# Reshaping a minibinder for Fic

The target is the filamentation induced by cAMP protein Fic, from Hyphomicrobiales.

Target sequence: MPELIEELCDYVNDNWEAKTALHLAAYIMWRLNWIHPFSDGNGRTSRILSYVVLCIRIGYVLPGSKTIPDQIVDNRKPYFDALEAADDAWKTGIIDLNRMEKLLESLLAVQLTDILDQAAGTHHLEP

Starting binder sequence: QETVEELKARRKELDEKHILEALRKLKEVAKEAGDDDDDEDIDRRLMEVADEVVEKNAEEFRKLQRAIEEAKARQ

In silico complex, binder last:
Amino acid sequence: MPELIEELCDYVNDNWEAKTALHLAAYIMWRLNWIHPFSDGNGRTSRILSYVVLCIRIGYVLPGSKTIPDQIVDNRKPYFDALEAADDAWKTGIIDLNRMEKLLESLLAVQLTDILDQAAGTHHLEP
Amino acid sequence: QETVEELKARRKELDEKHILEALRKLKEVAKEAGDDDDDEDIDRRLMEVADEVVEKNAEEFRKLQRAIEEAKARQ
Repeated sequence: MPELIEELCDYVNDNWEAKTALHLAAYIMWRLNWIHPFSDGNGRTSRILSYVVLCIRIGYVLPGSKTIPDQIVDNRKPYFDALEAADDAWKTGIIDLNRMEKLLESLLAVQLTDILDQAAGTHHLEP
Repeated sequence: QETVEELKARRKELDEKHILEALRKLKEVAKEAGDDDDDEDIDRRLMEVADEVVEKNAEEFRKLQRAIEEAKARQ
């Protein structure tokens, strides 16, 4: 178990420059859940740690109250599907986080768009 | 005066420190919450810890990354 956490840290450190912030966040989201190091709270811990690394890689606390972790909790099916896709790829020894990266990208866009809507006022575009 | 290689080694240690520190703090919040807290309250408290960890560590990372870029320019 400690060896697997060390491998997680090594991957993030070794790929910090070569991979995008979304890739590193997706990796932590998937890998910590896969390692499953705690008796409880693995899902929420992996979601929050992934968000922390995303913010640090970008360089600041991401603005917006409709955060990526909150959005995942509100609609868990795409999140579970993305985890399953990464698990399936890993059965053959391949890291394939495309589904998780696309999910996180869309959730990031929602979080940032919410800020733009607030900055532009209370103009509602949806009935 | 540190070389690019030494600065990158320090950045690797800092990145590992960030991950382990965040993991430790998040575990403490999850442990403190126990079974009688609802999930929404726990998630809110975890996000507060996350924001604090990011704020504390992002500045240190930016300073180190800038030092690496400056060292590269001198080579």

All structures and binding outcomes here are computed predictions, not measurements.

Candidate 1. The binder takes two replacements, I to T at position 19 and A to P at position 58. I19 rests against the target's C9 and V12, while A58 grazes its G59 and Y60. The pair is predicted to be a setback, so the starting design remains the running best. The altered binder cannot be placed reliably on the target. Threonine offers less nonpolar surface and proline tends to disrupt helices, so either could be responsible.

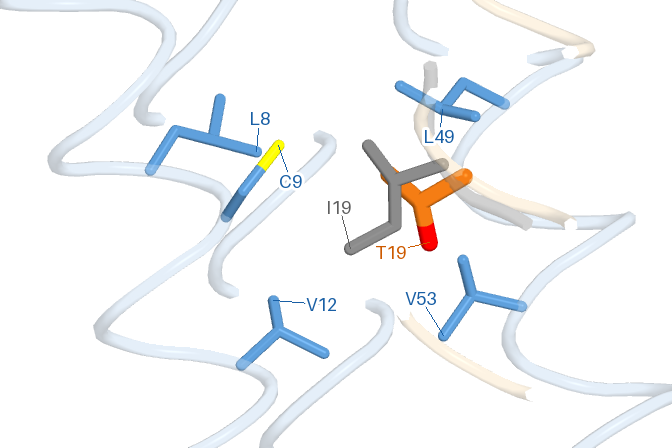
I to T at position 19 near target C9, V12 and V53, with the old side chain gray, the new one orange and target residues blue. Here and below, any dashes link polar atoms that lie close in one sampled model; only those that persist from model to model count as bonds in the text.

Candidate 2. The replacement is F to H at position 61, in the binder's second helix, where phenylalanine has no consistent contact with the target. It makes predicted binding stronger and joins the running best. The histidine only brushes the target's I56, and binder I19 loses touch with target V12. A more polar ring may suit the edge of the interface, but the contacts do not explain the gain.

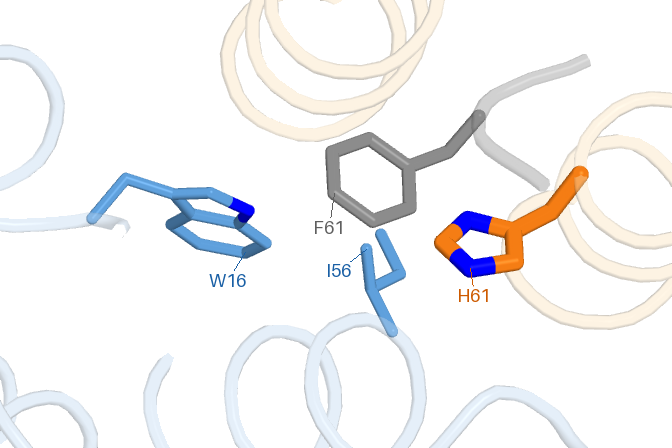
F to H at position 61, with target W16 and I56.

Candidate 3. Next is L to F at position 20, in the first helix, where leucine leans on the target's C9. Against the target, the F20 form is predicted to perform worse than the running best, and it is dropped. Phenylalanine still meets C9 but finds no new partner, so the rigid ring may be bulk that this spot cannot use.

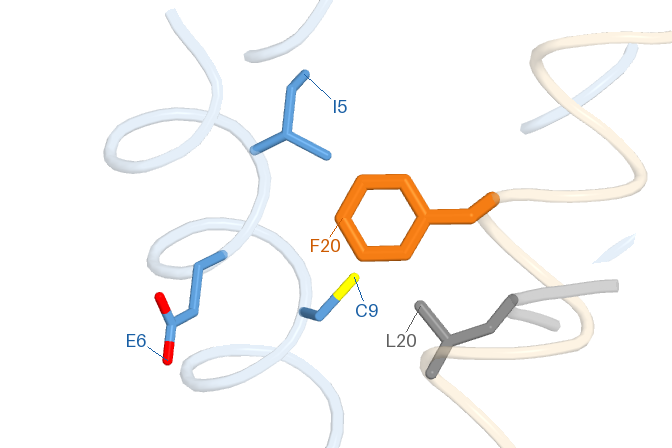
L to F at position 20, with target I5, E6 and C9.

Candidate 4. K to A at position 27 shortens a side chain that lies against the target's F38. If I had to sum up its predicted effect in a word, it'd be better, and the replacement is kept. Alanine still reaches F38, and binder V54 picks up target Y60. A methyl group seems to be enough here, perhaps because it spares the aromatic ring a long, charged neighbor.

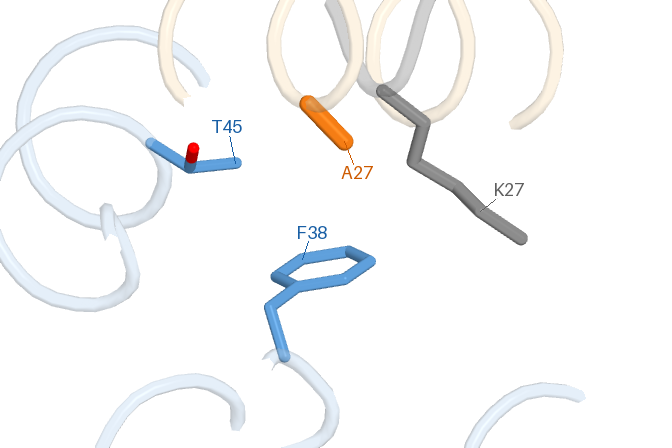
K to A at position 27, with target F38 and T45.

Candidate 5. N to S at position 57 alters a second-helix residue that sits against the target's I56. What this does to predicted binding is weaken it greatly, so N57 stays. Serine also touches I56, but binder D15, A22 and V54 lose contact with target I56, V52 and Y60, respectively. A salt bridge from binder K12 to target D14 and a contact from binder I19 to target V12 do not make up for it. The shorter side chain may let the helices settle less snugly.

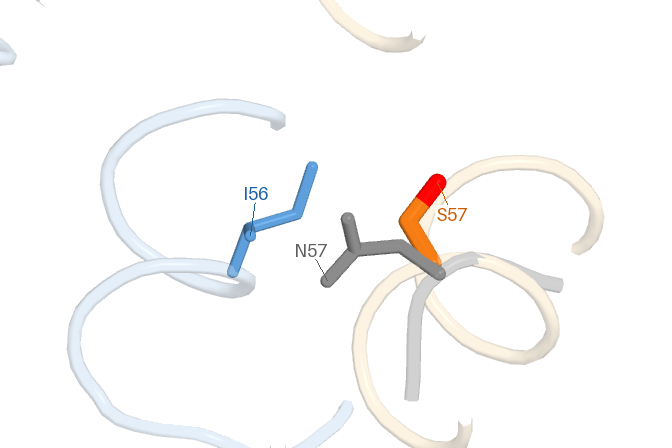
N to S at position 57, with target I56.

Candidate 6. This one combines D to S at position 15 with D to T at position 38. D15 hydrogen-bonds to the target's W16 and lies against both W16 and I56, while D38, in the binder's loop, skims target R44 and R76. After these replacements, the binder is predicted to bind more loosely, and neither is kept. S15 touches W16 but gives up the hydrogen bond and I56, and T38 has no lasting partner. Those losses may outweigh new salt bridges from binder K8 and K12 to target E17 and D14, though the two replacements cannot be judged separately.

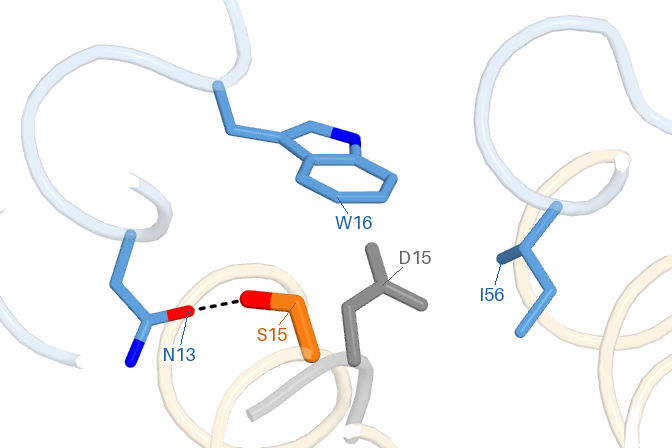
D to S at position 15, with target N13, W16 and I56.

Candidate 7. V to I at position 54 adds a carbon to a side chain nestled among the target's V52, C55, Y60 and V61. This is a predicted improvement, and it carries forward. Isoleucine keeps V52, C55 and V61 and trades Y60 for Y51. It probably fills this nonpolar patch more fully while preserving valine's branched shape.

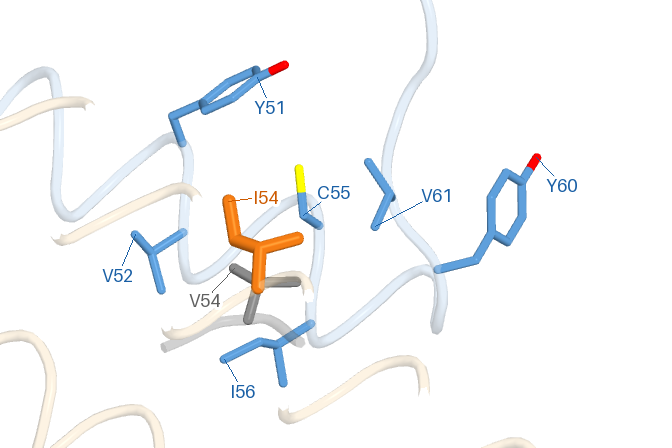
V to I at position 54, with target Y51, V52, C55, Y60 and V61.

Candidate 8. I to V at position 42 comes with H to Y at position 61. I42 lies along the target's R44, and H61 just reaches its I56. Together they make modelled binding much weaker, and both are discarded. Valine still meets R44 and tyrosine sits more firmly on I56. However, hydrogen bonds from binder K12 and D15 to target N13 and W16 disappear, and binder E16 comes near the like-charged target D10. A shift of the first helix may be the cost, and either replacement could cause it.

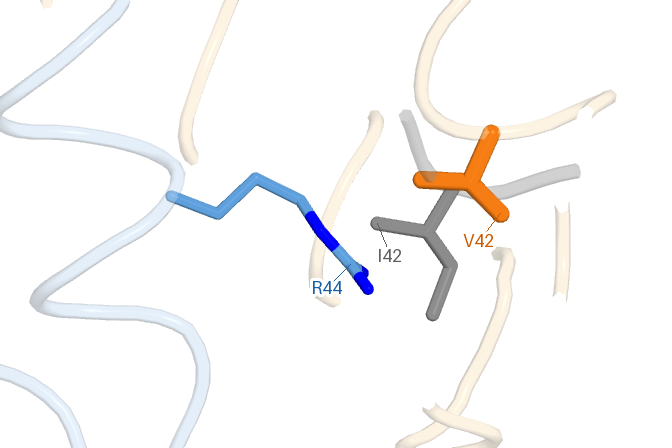
I to V at position 42, with target R44.

Candidate 9. The replacements are E to I at position 55 and A to S at position 58, where both old residues lightly touch the target's V61. This form is expected to perform far worse than the running best and is set aside. The new residues remain marginal, I55 by target V61 and S58 by target I56, G59 and Y60. Farther off, binder R11 gains a salt bridge to target E17, but binder K12 loses its hydrogen bond to target N13 and binder E16 again approaches target D10. The harm may therefore be indirect, and it cannot be assigned to one replacement.

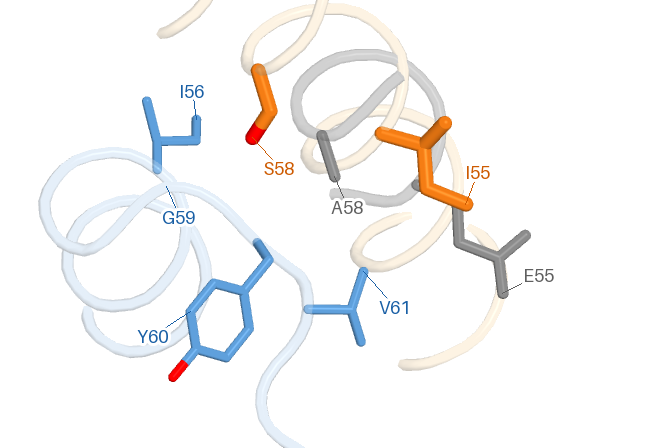
E to I at position 55 and A to S at position 58, with target I56, G59, Y60 and V61.

Candidate 10. L to F at position 26 enlarges a residue seated on the target's I48 and L49. In a word, the prediction is worse, and by a wide margin, so L26 stays. The ring keeps both partners and adds target T45, while binder L23 reaches target I5 and binder D15 loses its hydrogen bond to target W16. Extra contacts need not mean a better fit: the ring may be wedging the helix out of position.

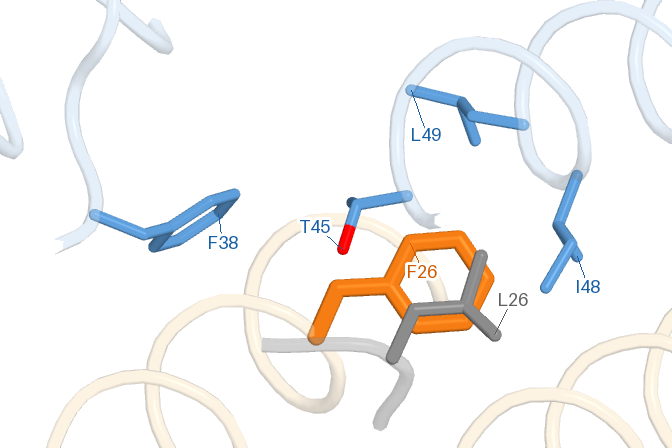
L to F at position 26, with target F38, T45, I48 and L49.

Candidate 11. E to M at position 16 swaps out an acidic residue that touches the target's N13. What it does to computed binding is strengthen it, and M16 enters the running best. Methionine spreads across target V12, N13 and W16, and binder K12 settles against N13 too. A flexible nonpolar chain probably suits the valine and tryptophan, and it removes a negative charge that can stray near target D10.

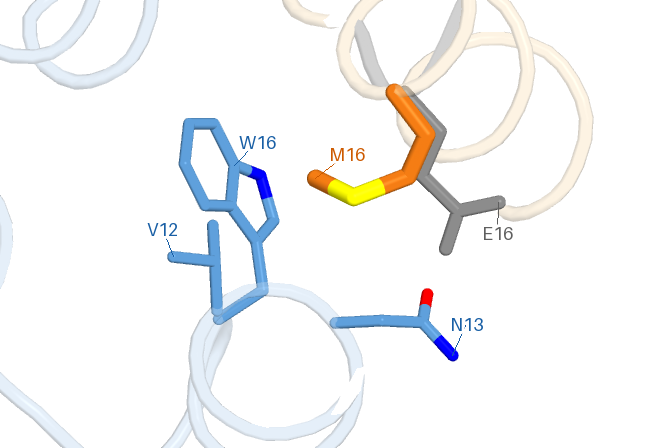
E to M at position 16, with target V12, N13 and W16.

Candidate 12. L to R at position 20 is paired with A to E at position 30. L20 now only grazes the target's C9, and A30 has faint contact with its D40 and T45. After these replacements, the binder is predicted to bind tighter, and both are kept. R20 lies against C9 and forms a salt bridge with target E6. E30 meets target G41, forms a salt bridge with R44 and hydrogen-bonds to T45, although binder D43 loses its own bridge to R44. Both long side chains reach opposite charges, which plausibly explains the gain, but neither can be credited alone.

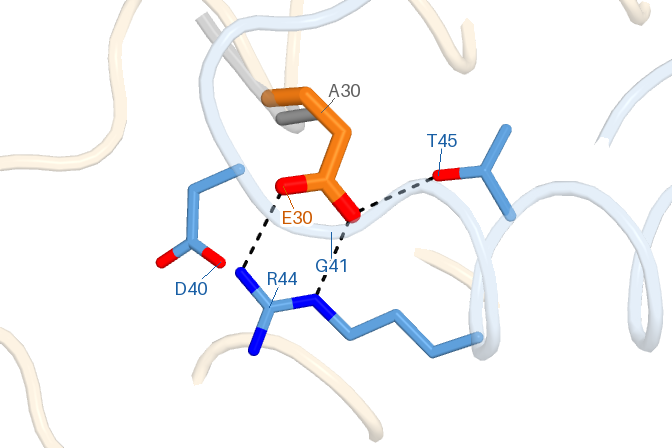
A to E at position 30, with target D40, G41, R44 and T45.

Candidate 13. I to Y at position 54 changes the residue surrounded by the target's Y51, V52, C55 and V61. It is expected to be a setback, so I54 remains. Tyrosine touches target C55, I56, Y60 and V61 and hydrogen-bonds to the backbone of the last two. It abandons Y51 and V52, however, and binder A58 and H61 lose their hold on the target's loop. Since isoleucine outranks both valine and tyrosine, the site seems to prefer a medium-sized aliphatic group.

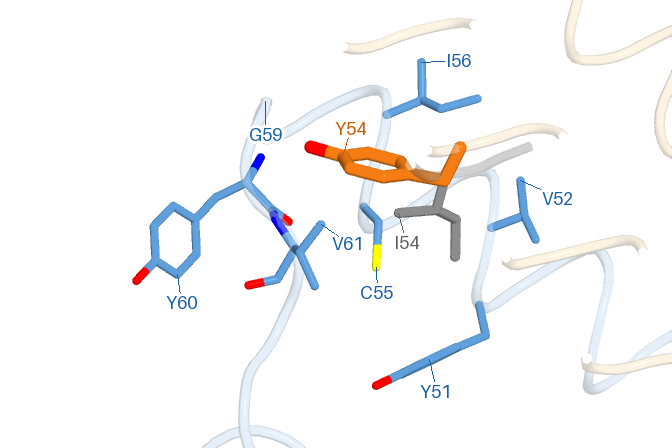
I to Y at position 54, with target Y51, V52, C55, I56, Y60 and V61.

Candidate 14. L to I at position 23 moves the branch point of a side chain resting on the target's L49. It makes predicted binding essentially no different, and the running best keeps leucine. Isoleucine meets L49 as well, suggesting that either shape supplies the nonpolar surface needed.

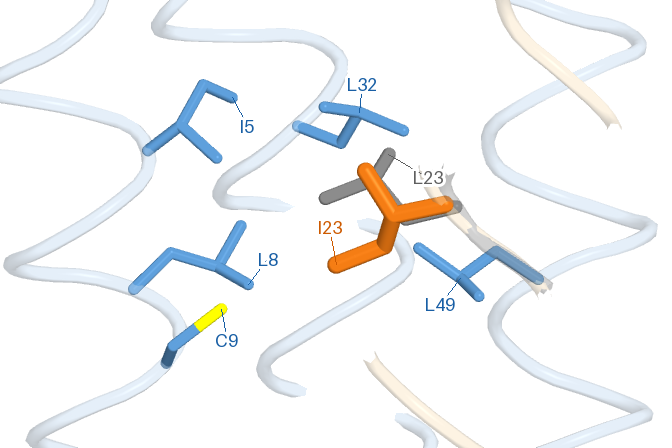
L to I at position 23, with target I5, L32 and L49.

Candidate 15. The replacement is K to Q at position 12. The lysine lies along the target's N13, W16 and E17, with a hydrogen bond to the N13 backbone and a salt bridge to E17. The Q12 form is predicted to perform on a par with the running best, so K12 stays. Glutamine loses E17 but retains W16 and the backbone bond, and it adds another hydrogen bond to N13. One polar interaction may be roughly paying for another.

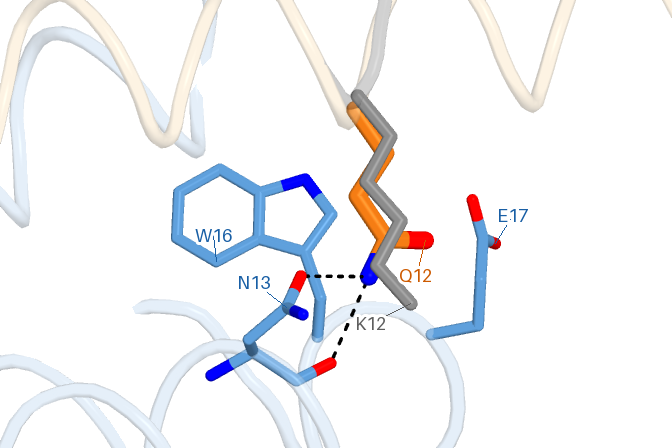
K to Q at position 12, with target N13, W16 and E17.

Candidate 16. D to S at position 39 replaces an aspartate that forms a salt bridge with the target's R44. My word for the predicted effect would be neutral, and D39 is retained. Serine only skims R44, so the bridge appears dispensable, perhaps because binder E30 already pairs with that arginine.

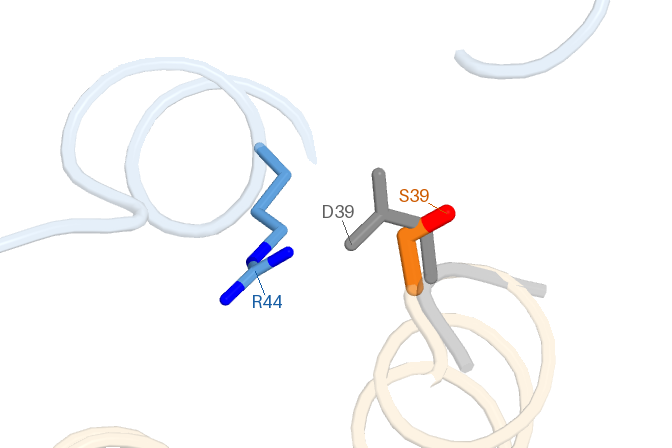
D to S at position 39, with target R44.

Candidate 17. A to P at position 58 now comes alone, with the alanine resting against the target's Y60. Its expected effect is to weaken binding, and it is not adopted. Proline makes only glancing contact with target G59, Y60 and V61, and binder K12 no longer lies snugly against target E17. Lacking the backbone NH that a helix uses for hydrogen bonding, proline probably distorts this stretch.

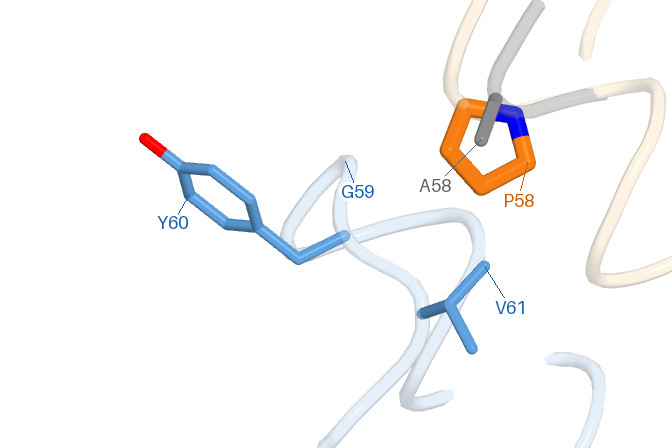
A to P at position 58, with target G59, Y60 and V61.

The best design overall is candidate 12, which has a confidently modelled interface and is predicted to bind far better than the start. It carries E to M at position 16, L to R at position 20, K to A at position 27, A to E at position 30, V to I at position 54 and F to H at position 61.

Final binder sequence: QETVEELKARRKELDMKHIREALRKLAEVEKEAGDDDDDEDIDRRLMEVADEVIEKNAEEHRKLQRAIEEAKARQ

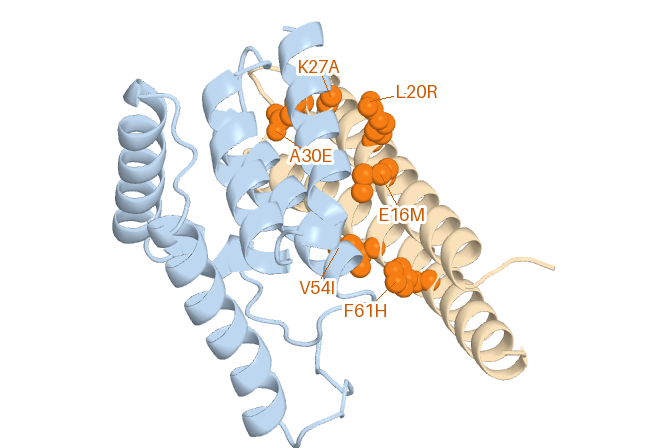
The whole final complex, with the target pale blue, the binder pale orange and side chains that differ from the start as orange spheres.

So what does this target want from a binder? The predictions favor a nonpolar center with carefully sized side chains. On the binder's first helix, that means methionine at 16 against target V12 and W16, leucine or isoleucine at 23 against L49, leucine at 26 against I48 and L49, and a small alanine at 27 beside F38. On the second helix, they favor isoleucine at 54 among target Y51, V52, C55 and V61, supported by asparagine at 57, alanine at 58 and histidine at 61. Binder I19, I42, L46 and M47 add further nonpolar contact, though none is tested alone.

Around that center, the predictions favor complementary polar groups. Arginine at 20 and glutamate at 30, tested together, pair with target E6 and R44. Either lysine or glutamine at 12 can bond to the backbone of target N13, and the charge at binder position 39 looks optional.

The predictions argue against the aromatic rings tried at binder positions 20, 26 and 54, against serine at 57 and against proline at 58. At 26 and 54 especially, they favor an aliphatic side chain that fits over a larger ring, even when the ring reaches new partners.